# Reshaping a nanobody's interface with profilin

Target, the actin-binding protein profilin (from Sauria): MAGWQSYVDNLMCDGCCQEAAIVGYCDAKYVWAATAGGIFQSITPVEIDMIVGKDREGFFTNGLTLGAKKCSVIRDSLYVDGDCTMDIRTKSQGGEPTYNVAVGRAGRVLVFVMGKEGVHGGGLNKKAYSMAKYLRDSGF

Starting binder, a 116-residue nanobody: QVQLVESGGGLVRTGGSLRLSCAASGSDSSIISAKWYRQAPGLQREWIATILPDGFKKYASSVEGRFTGSRENEETVYLYLNNLEPEDTAVYYCEVMLVRRLDPYWGQGTQVTVSS

Backbone model:
Amino acid sequence: MAGWQSYVDNLMCDGCCQEAAIVGYCDAKYVWAATAGGIFQSITPVEIDMIVGKDREGFFTNGLTLGAKKCSVIRDSLYVDGDCTMDIRTKSQGGEPTYNVAVGRAGRVLVFVMGKEGVHGGGLNKKAYSMAKYLRDSGF
Amino acid sequence: QVQLVESGGGLVRTGGSLRLSCAASGSDSSIISAKWYRQAPGLQREWIATILPDGFKKYASSVEGRFTGSRENEETVYLYLNNLEPEDTAVYYCEVMLVRRLDPYWGQGTQVTVSS
Repeated sequence: MAGWQSYVDNLMCDGCCQEAAIVGYCDAKYVWAATAGGIFQSITPVEIDMIVGKDREGFFTNGLTLGAKKCSVIRDSLYVDGDCTMDIRTKSQGGEPTYNVAVGRAGRVLVFVMGKEGVHGGGLNKKAYSMAKYLRDSGF
Repeated sequence: QVQLVESGGGLVRTGGSLRLSCAASGSDSSIISAKWYRQAPGLQREWIATILPDGFKKYASSVEGRFTGSRENEETVYLYLNNLEPEDTAVYYCEVMLVRRLDPYWGQGTQVTVSS
């Protein structure tokens, strides 16, 4: 079986992530595939625009949302050649854990991964980076 | 343990055709996507084809119109080489991304030799 869900399954296969997604940010600006039951499946075009938008500073002050979940931006290198990643952390509401999120930018899609509780951002960043690079080098 | 094996190479005359196969075997060997490369003696490895899950295919200009990639099943992809020319002589490699393995896998290569 080959499809965009297979890339989500690949991102999930080592057990470190609670969810992953492939999200279009050009003409097809919506979620192409995502782990069922998580927040990434509900990412909206407005939320995509915040991630890829020209204002690279406002979200450090104001945060952003992913599938309506409030998040903090930890580090932004989405438009830095050789990196093309962004590190995000969910905000706690009502005492639940926070989770690290990494975003990788390919030519037409974004790769999202969210770690399980206690999974550090560095490994997630590498995962998002590597998949985004693979897709970019493949024409996406 | 996963093994990735290219096959189908051989000696063929100018204008001839070959079908290369790239097959994954072992546990968890389902292929997401594949890329084909070739390396002629004394030259750097050259990308020639990409096959992605939704039917997206892309070819290097040097082979477009003559080479066609396809997916046979979850474990096997093909590269059809038509109207072969002597400059197509090279070792052909596939690189695959597997559903349940983080890093792509490479095969050992299969030799294609085109005689005039």

The site is mostly helical. Profilin's N-terminal helix presents G3, W4, S6, Y7, N10 and C13, followed by D14. Its C-terminal helix presents M131, Y134 and S138, with F140 in the loop beyond. All three of the nanobody's binding loops (CDRs) meet this surface.

All structures and binding outcomes here are computed, and none has been measured. Numbering is sequential along each chain and follows no antibody scheme. Every swap is in the binder, and each step starts from the incumbent, the best design so far.

## Step 1: I32->Q

Binder I32, in CDR1, rests against profilin's S6, Y7 and N10. In simulations of the complex, the I32->Q variant is predicted to bind less favorably than the incumbent and is dropped. No reliable pose emerges, but a flexible, polar glutamine is plausibly a poor substitute for a hydrocarbon fitted against the helix.

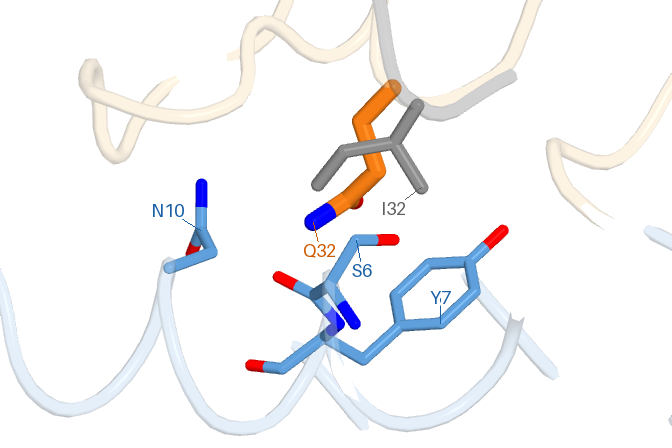
I32->Q beside profilin S6, Y7 and N10, with the old side chain gray, the new one orange and target residues blue. Here and below, any dashes link polar atoms that lie close in one sampled model; the discussion ignores those that don't recur across predictions.

## Step 2: L98->N

Binder L98, in CDR3, makes a backbone hydrogen bond to profilin N10. Set against the incumbent, L98->N has inferior predicted binding and is discarded. Its placement is uncertain. Asparagine offers the same backbone groups, so the leucine may matter for holding the loop in shape.

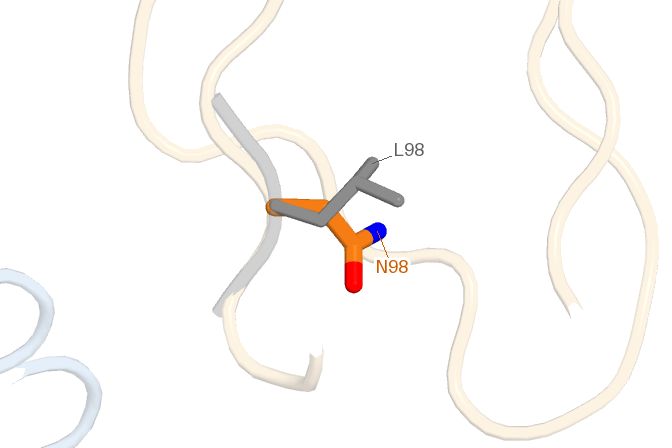
L98->N, with no profilin residue near enough to draw.

## Step 3: I32->Y

This swap puts an aromatic ring where isoleucine meets profilin S6, Y7 and N10. Seemingly, the variant's predicted affinity is far lower than the incumbent's, so I32 stays. There is no dependable structure to inspect, though tyrosine may simply be too bulky here.

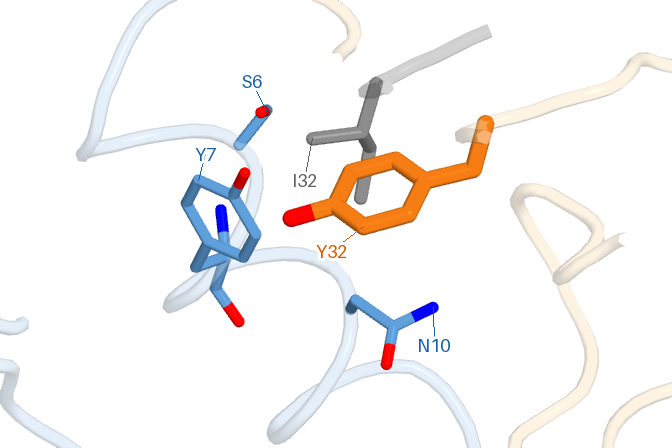
I32->Y with profilin S6, Y7 and N10.

## Step 4: K35->Y

Binder K35, in CDR1, lies along profilin Y134 and S138 and hydrogen-bonds to the serine. Note that K35->Y is expected to weaken the complex greatly, and it is rejected. The variant finds no convincing pose. A rigid ring probably cannot reproduce lysine's combination of a slender stem and a hydrogen-bonding tip.

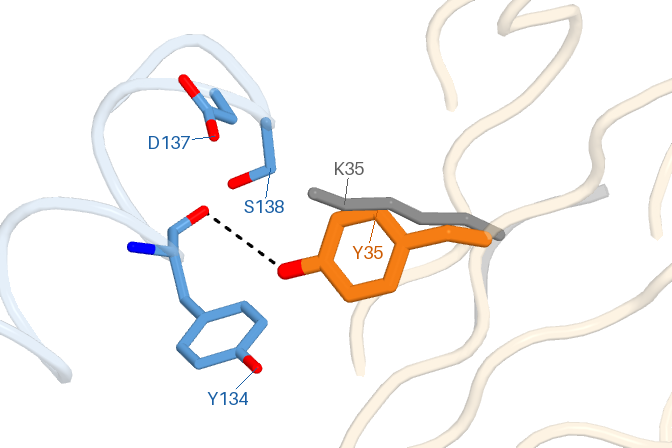
K35->Y with profilin Y134, D137 and S138.

## Step 5: I32->S

Here a small hydroxyl side chain replaces the isoleucine covering profilin S6, Y7 and N10. The variant is predicted to bind less favorably, leaving the starting design as the incumbent. The geometry is unresolved, but serine presumably supplies too little nonpolar surface.

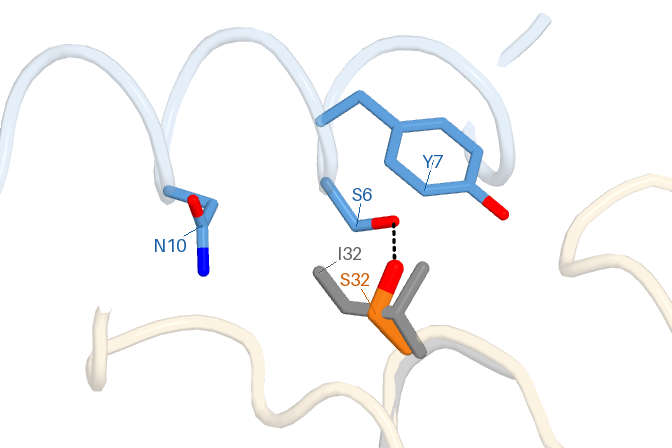
I32->S with profilin S6, Y7 and N10.

## Step 6: S33->G and P53->V

Binder S33, in CDR1, hydrogen-bonds to profilin Y7 and Y134, while P53, in CDR2, sits against profilin G3 and Y7. Compared with the incumbent, the double variant's computed binding is superior, and both swaps carry forward.

G33 only grazes the two tyrosines, and V53 keeps the proline's partners. Elsewhere, binder I32 gains a backbone hydrogen bond to profilin Y7, and binder V99 settles against profilin S6. Removing the serine side chain may let the loops seat more closely, repaying the lost hydrogen bonds, but neither swap can be credited alone.

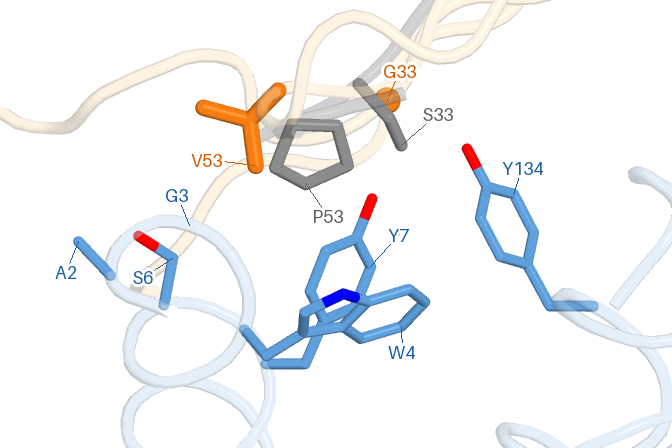
S33->G and P53->V with profilin G3, W4, S6, Y7 and Y134.

## Step 7: V53->L

Binder V53 contacts profilin G3 and Y7, and leucine adds a carbon. Predicted affinity appears lower than the incumbent's, so valine stays. L53 still reaches profilin G3 but loses Y7, suggesting that a compact side chain fits against that ring better than a longer one.

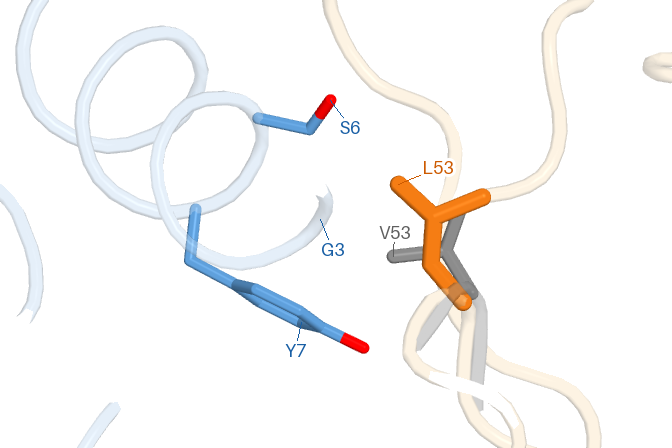
V53->L with profilin G3, S6 and Y7.

## Step 8: R100->K

Binder R100, in CDR3, only brushes profilin C13. R100->K is expected to leave the strength of the complex about unchanged, and the incumbent stands. Lysine makes the same glancing contact, while binder V99 loses its contact with profilin S6. Exchanging one positive side chain for another at the rim apparently matters little.

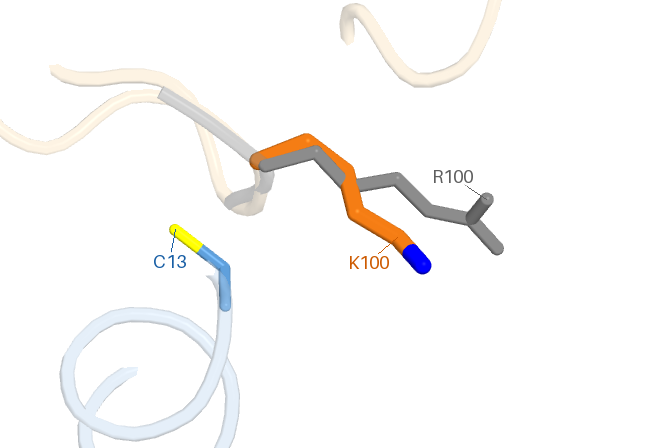
R100->K beside profilin C13.

## Step 9: R100->D

This swap reverses the charge of the same arginine at the edge of profilin C13. In simulations, the variant is predicted to bind more favorably and becomes the incumbent.

D100 also hardly meets that cysteine. Binder K35 loses its packing against profilin S138, and binder V99 loses a backbone hydrogen bond to profilin N10, so the contacts do not explain the gain. Longer-range electrostatics could, which would fit lysine behaving like arginine.

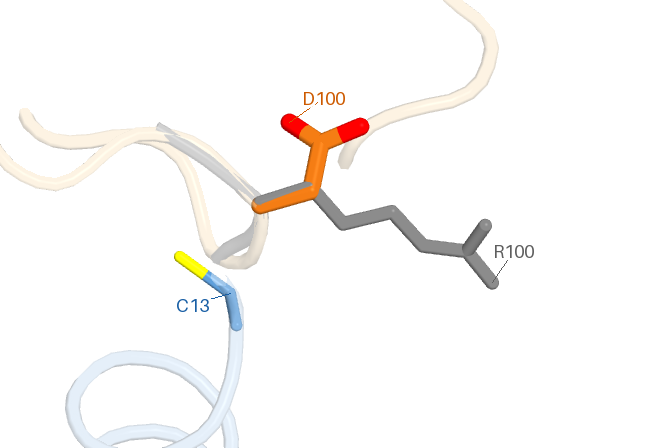
R100->D beside profilin C13.

## Step 10: I32->Q

In the current background, binder I32 lies against profilin S6, Y7 and N10 and also makes a backbone hydrogen bond to Y7. Against this incumbent, I32->Q has far inferior modelled binding and is dropped. Again there is no trustworthy pose. The intervening swaps seem not to have relaxed the need for a well-fitted nonpolar side chain.

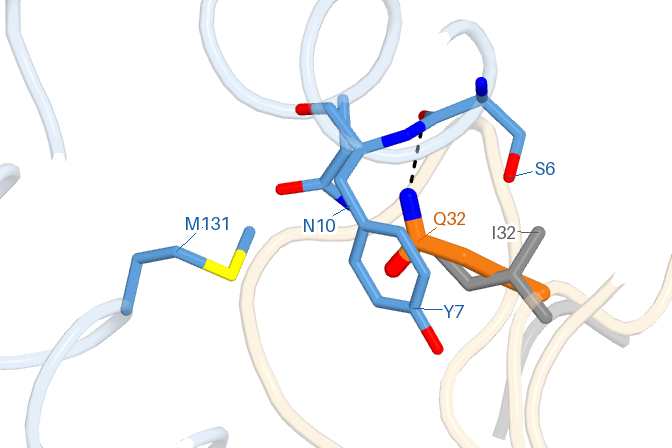
I32->Q with profilin S6, Y7, N10 and M131.

## Step 11: K58->R

Binder K58, in CDR2, has no consistent contact with profilin. With arginine, computed affinity seems higher than the incumbent's, and the swap is kept.

R58 skims profilin S138 and G139, and binder K35 regains its packing against S138. The broader guanidinium group may help settle this edge of the interface, although such light contacts are thin evidence.

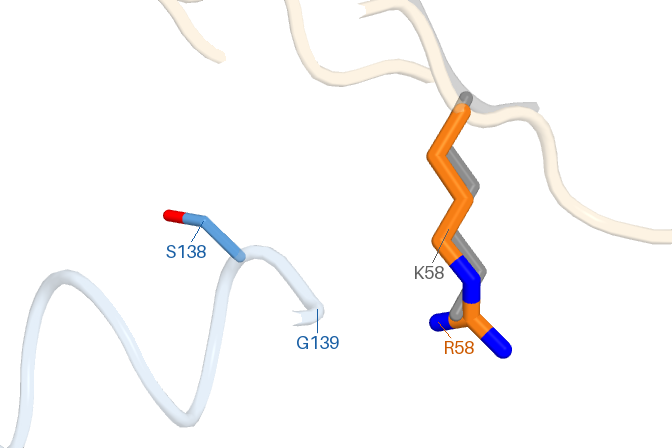
K58->R with profilin S138 and G139.

## Step 12: F56->W and L98->Q

Binder F56, in CDR2, leans on profilin F140, and binder L98 makes its backbone hydrogen bond to profilin N10. Together, these swaps are expected to weaken the complex greatly, and neither is kept.

The nanobody shifts position, with W56 against profilin R75 and D76 and Q98 making a backbone hydrogen bond to profilin R89. Binder I32, L52 and V99 lose their contacts with profilin N10, S138 and S6, respectively. The larger ring, the polar residue in CDR3, or both may disfavor the original seating.

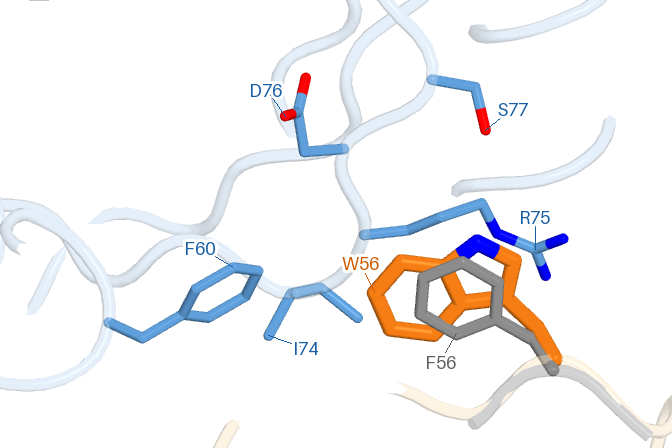
F56->W with profilin F60, I74, R75, D76 and S77, the old binder overlaid on the new pose.

## Step 13: K35->L and F56->S

Both positions face profilin's C-terminal end, where binder K35 engages Y134 and S138 and binder F56 meets F140. The double variant is predicted to bind far less favorably than the incumbent and is rejected. It cannot be placed reliably. Leucine lacks lysine's hydrogen-bonding tip and serine lacks the aromatic ring, so either loss could be responsible.

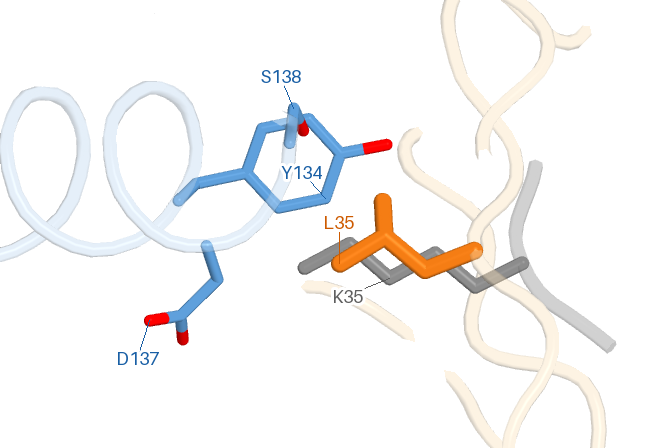
K35->L with profilin Y134, D137 and S138.

## Step 14: D100->K

Binder D100 makes only marginal contact with profilin C13, and this swap makes the position positive again. Beside the incumbent, the variant's predicted binding is inferior, so aspartate stays. K100 is just as peripheral, while binder M97 loses contact with profilin M131. Together with steps 8 and 9, this suggests a preference for negative over positive charge here, though no salt bridge accounts for it.

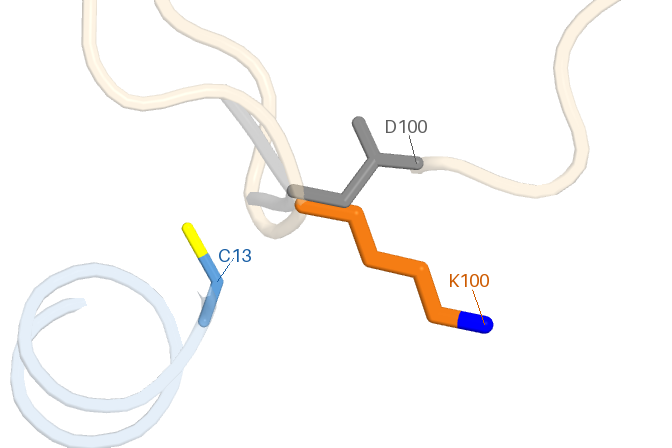
D100->K beside profilin C13.

## Step 15: F56->Y and R58->K

Binder F56 rests on profilin F140, and binder R58 lightly contacts profilin S138 and G139. The pair's modelled affinity appears lower than the incumbent's, and both swaps are discarded.

Y56 keeps the contact with profilin F140, K58 has no steady partner, and binder M97 picks up profilin Y7. Undoing step 11 could be enough to explain the decline, so the effect of the added hydroxyl remains unknown.

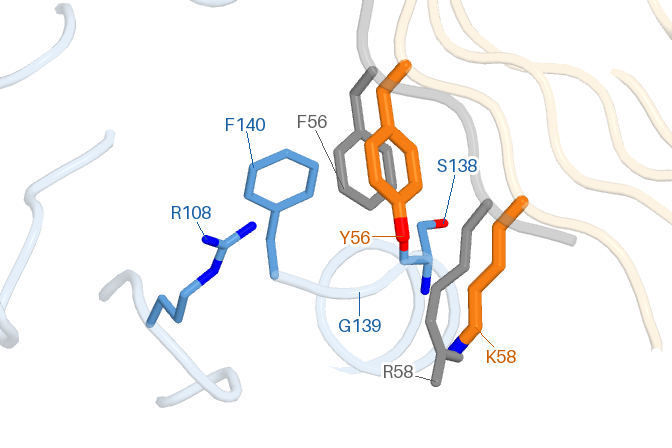
F56->Y and R58->K with profilin R108, S138, G139 and F140.

## Step 16: I32->V

Valine keeps the branching of binder I32 but trims one carbon from the side chain touching profilin S6, Y7 and N10. Note that this swap is expected to weaken the complex greatly, so isoleucine stays.

V32 retains profilin S6 and Y7, including the backbone hydrogen bond, but no longer reaches N10. Binder V99 loses profilin S6, while binder D54 gains contact with profilin W4. Hydrophobicity alone seems insufficient, and the position probably needs isoleucine's reach too.

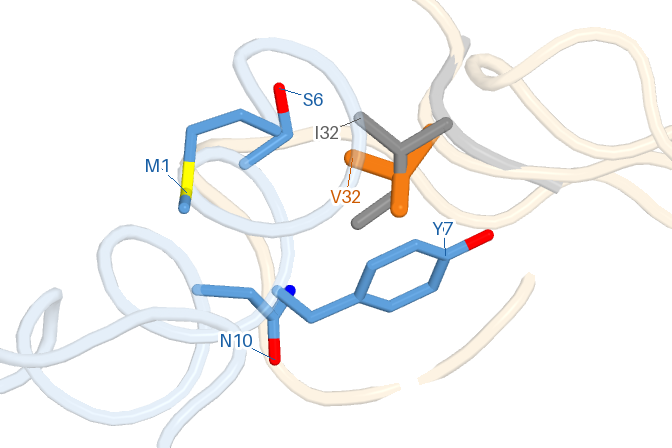
I32->V with profilin M1, S6, Y7 and N10.

## Step 17: L98->N and L102->I

In CDR3, binder L98 has a backbone hydrogen bond to profilin N10, and binder L102 covers profilin C13 and D14. In simulations, the variant is predicted to bind less favorably than the incumbent and is dropped.

Both new residues preserve those contacts, and binder M97 gains profilin Y7, so the contacts offer no clear explanation. L98->N was unfavorable alone in step 2, making it a suspect, but L102->I is never isolated.

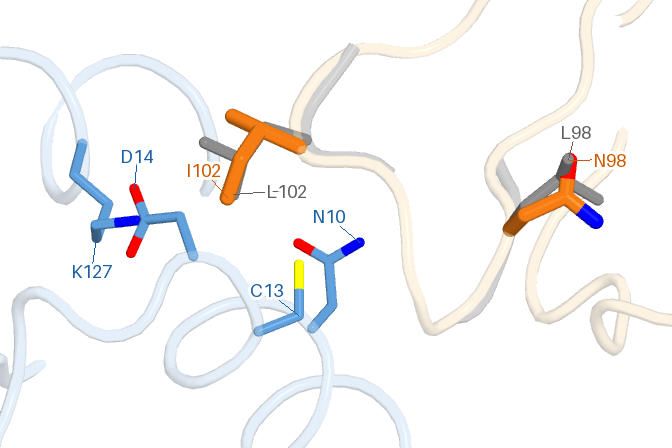
L98->N and L102->I with profilin N10, C13, D14 and K127.

## Step 18: M97->L

Binder M97, in CDR3, currently lies against profilin M131 and Y134. Set against the incumbent, M97->L has superior computed binding and is adopted. L97 keeps profilin Y134 and trades M131 for Y7. The branched, less flexible leucine may fit better between these tyrosines, bridging the two helices.

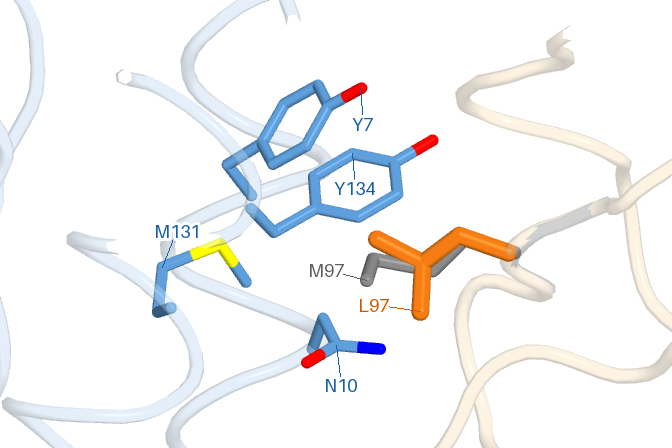
M97->L with profilin Y7, N10, M131 and Y134.

## The resulting design

Best sequence overall: QVQLVESGGGLVRTGGSLRLSCAASGSDSSIIGAKWYRQAPGLQREWIATILVDGFKRYASSVEGRFTGSRENEETVYLYLNNLEPEDTAVYYCEVLLVDRLDPYWGQGTQVTVSS

It carries S33->G, P53->V, K58->R, M97->L and R100->D. Its predicted binding is far better than the starting design's, and its interface is modelled with confidence.

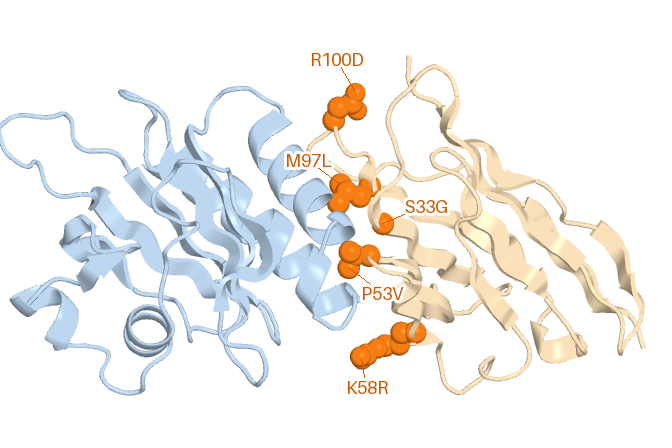
The final complex, with profilin pale blue, the nanobody pale orange and side chains that differ from the start as orange spheres.

## What profilin wants from a binder

Along profilin's N-terminal helix, the predictions favor closely sized aliphatic side chains. Binder I32 spans profilin S6, Y7 and N10 and outperforms every replacement tried. Binder V53 meets profilin G3, W4 and Y7, and is favored alongside G33 in CDR1. Binder L97 links profilin Y7 to Y134.

At profilin's C-terminal end, the favored design keeps binder K35 for packing and a hydrogen bond to profilin S138, and the aromatic F56 against profilin F140. Binder T50, L52 and P104 add contacts here but were never varied. Arginine is preferred to lysine at binder position 58, even though it ends up near the like charge of profilin R108.

In CDR3, binder L98 and R101 hold profilin N10 through backbone hydrogen bonds, and binder L102 covers profilin C13 and D14. The predictions favor keeping leucine at 98 and placing aspartate at 100.

They argue against polar, bulky or shorter residues at binder position 32, tyrosine at 35, leucine at 53, asparagine at 98 and positive charge at 100. Replacing binder F56 also deserves caution, although it was only ever changed together with another residue.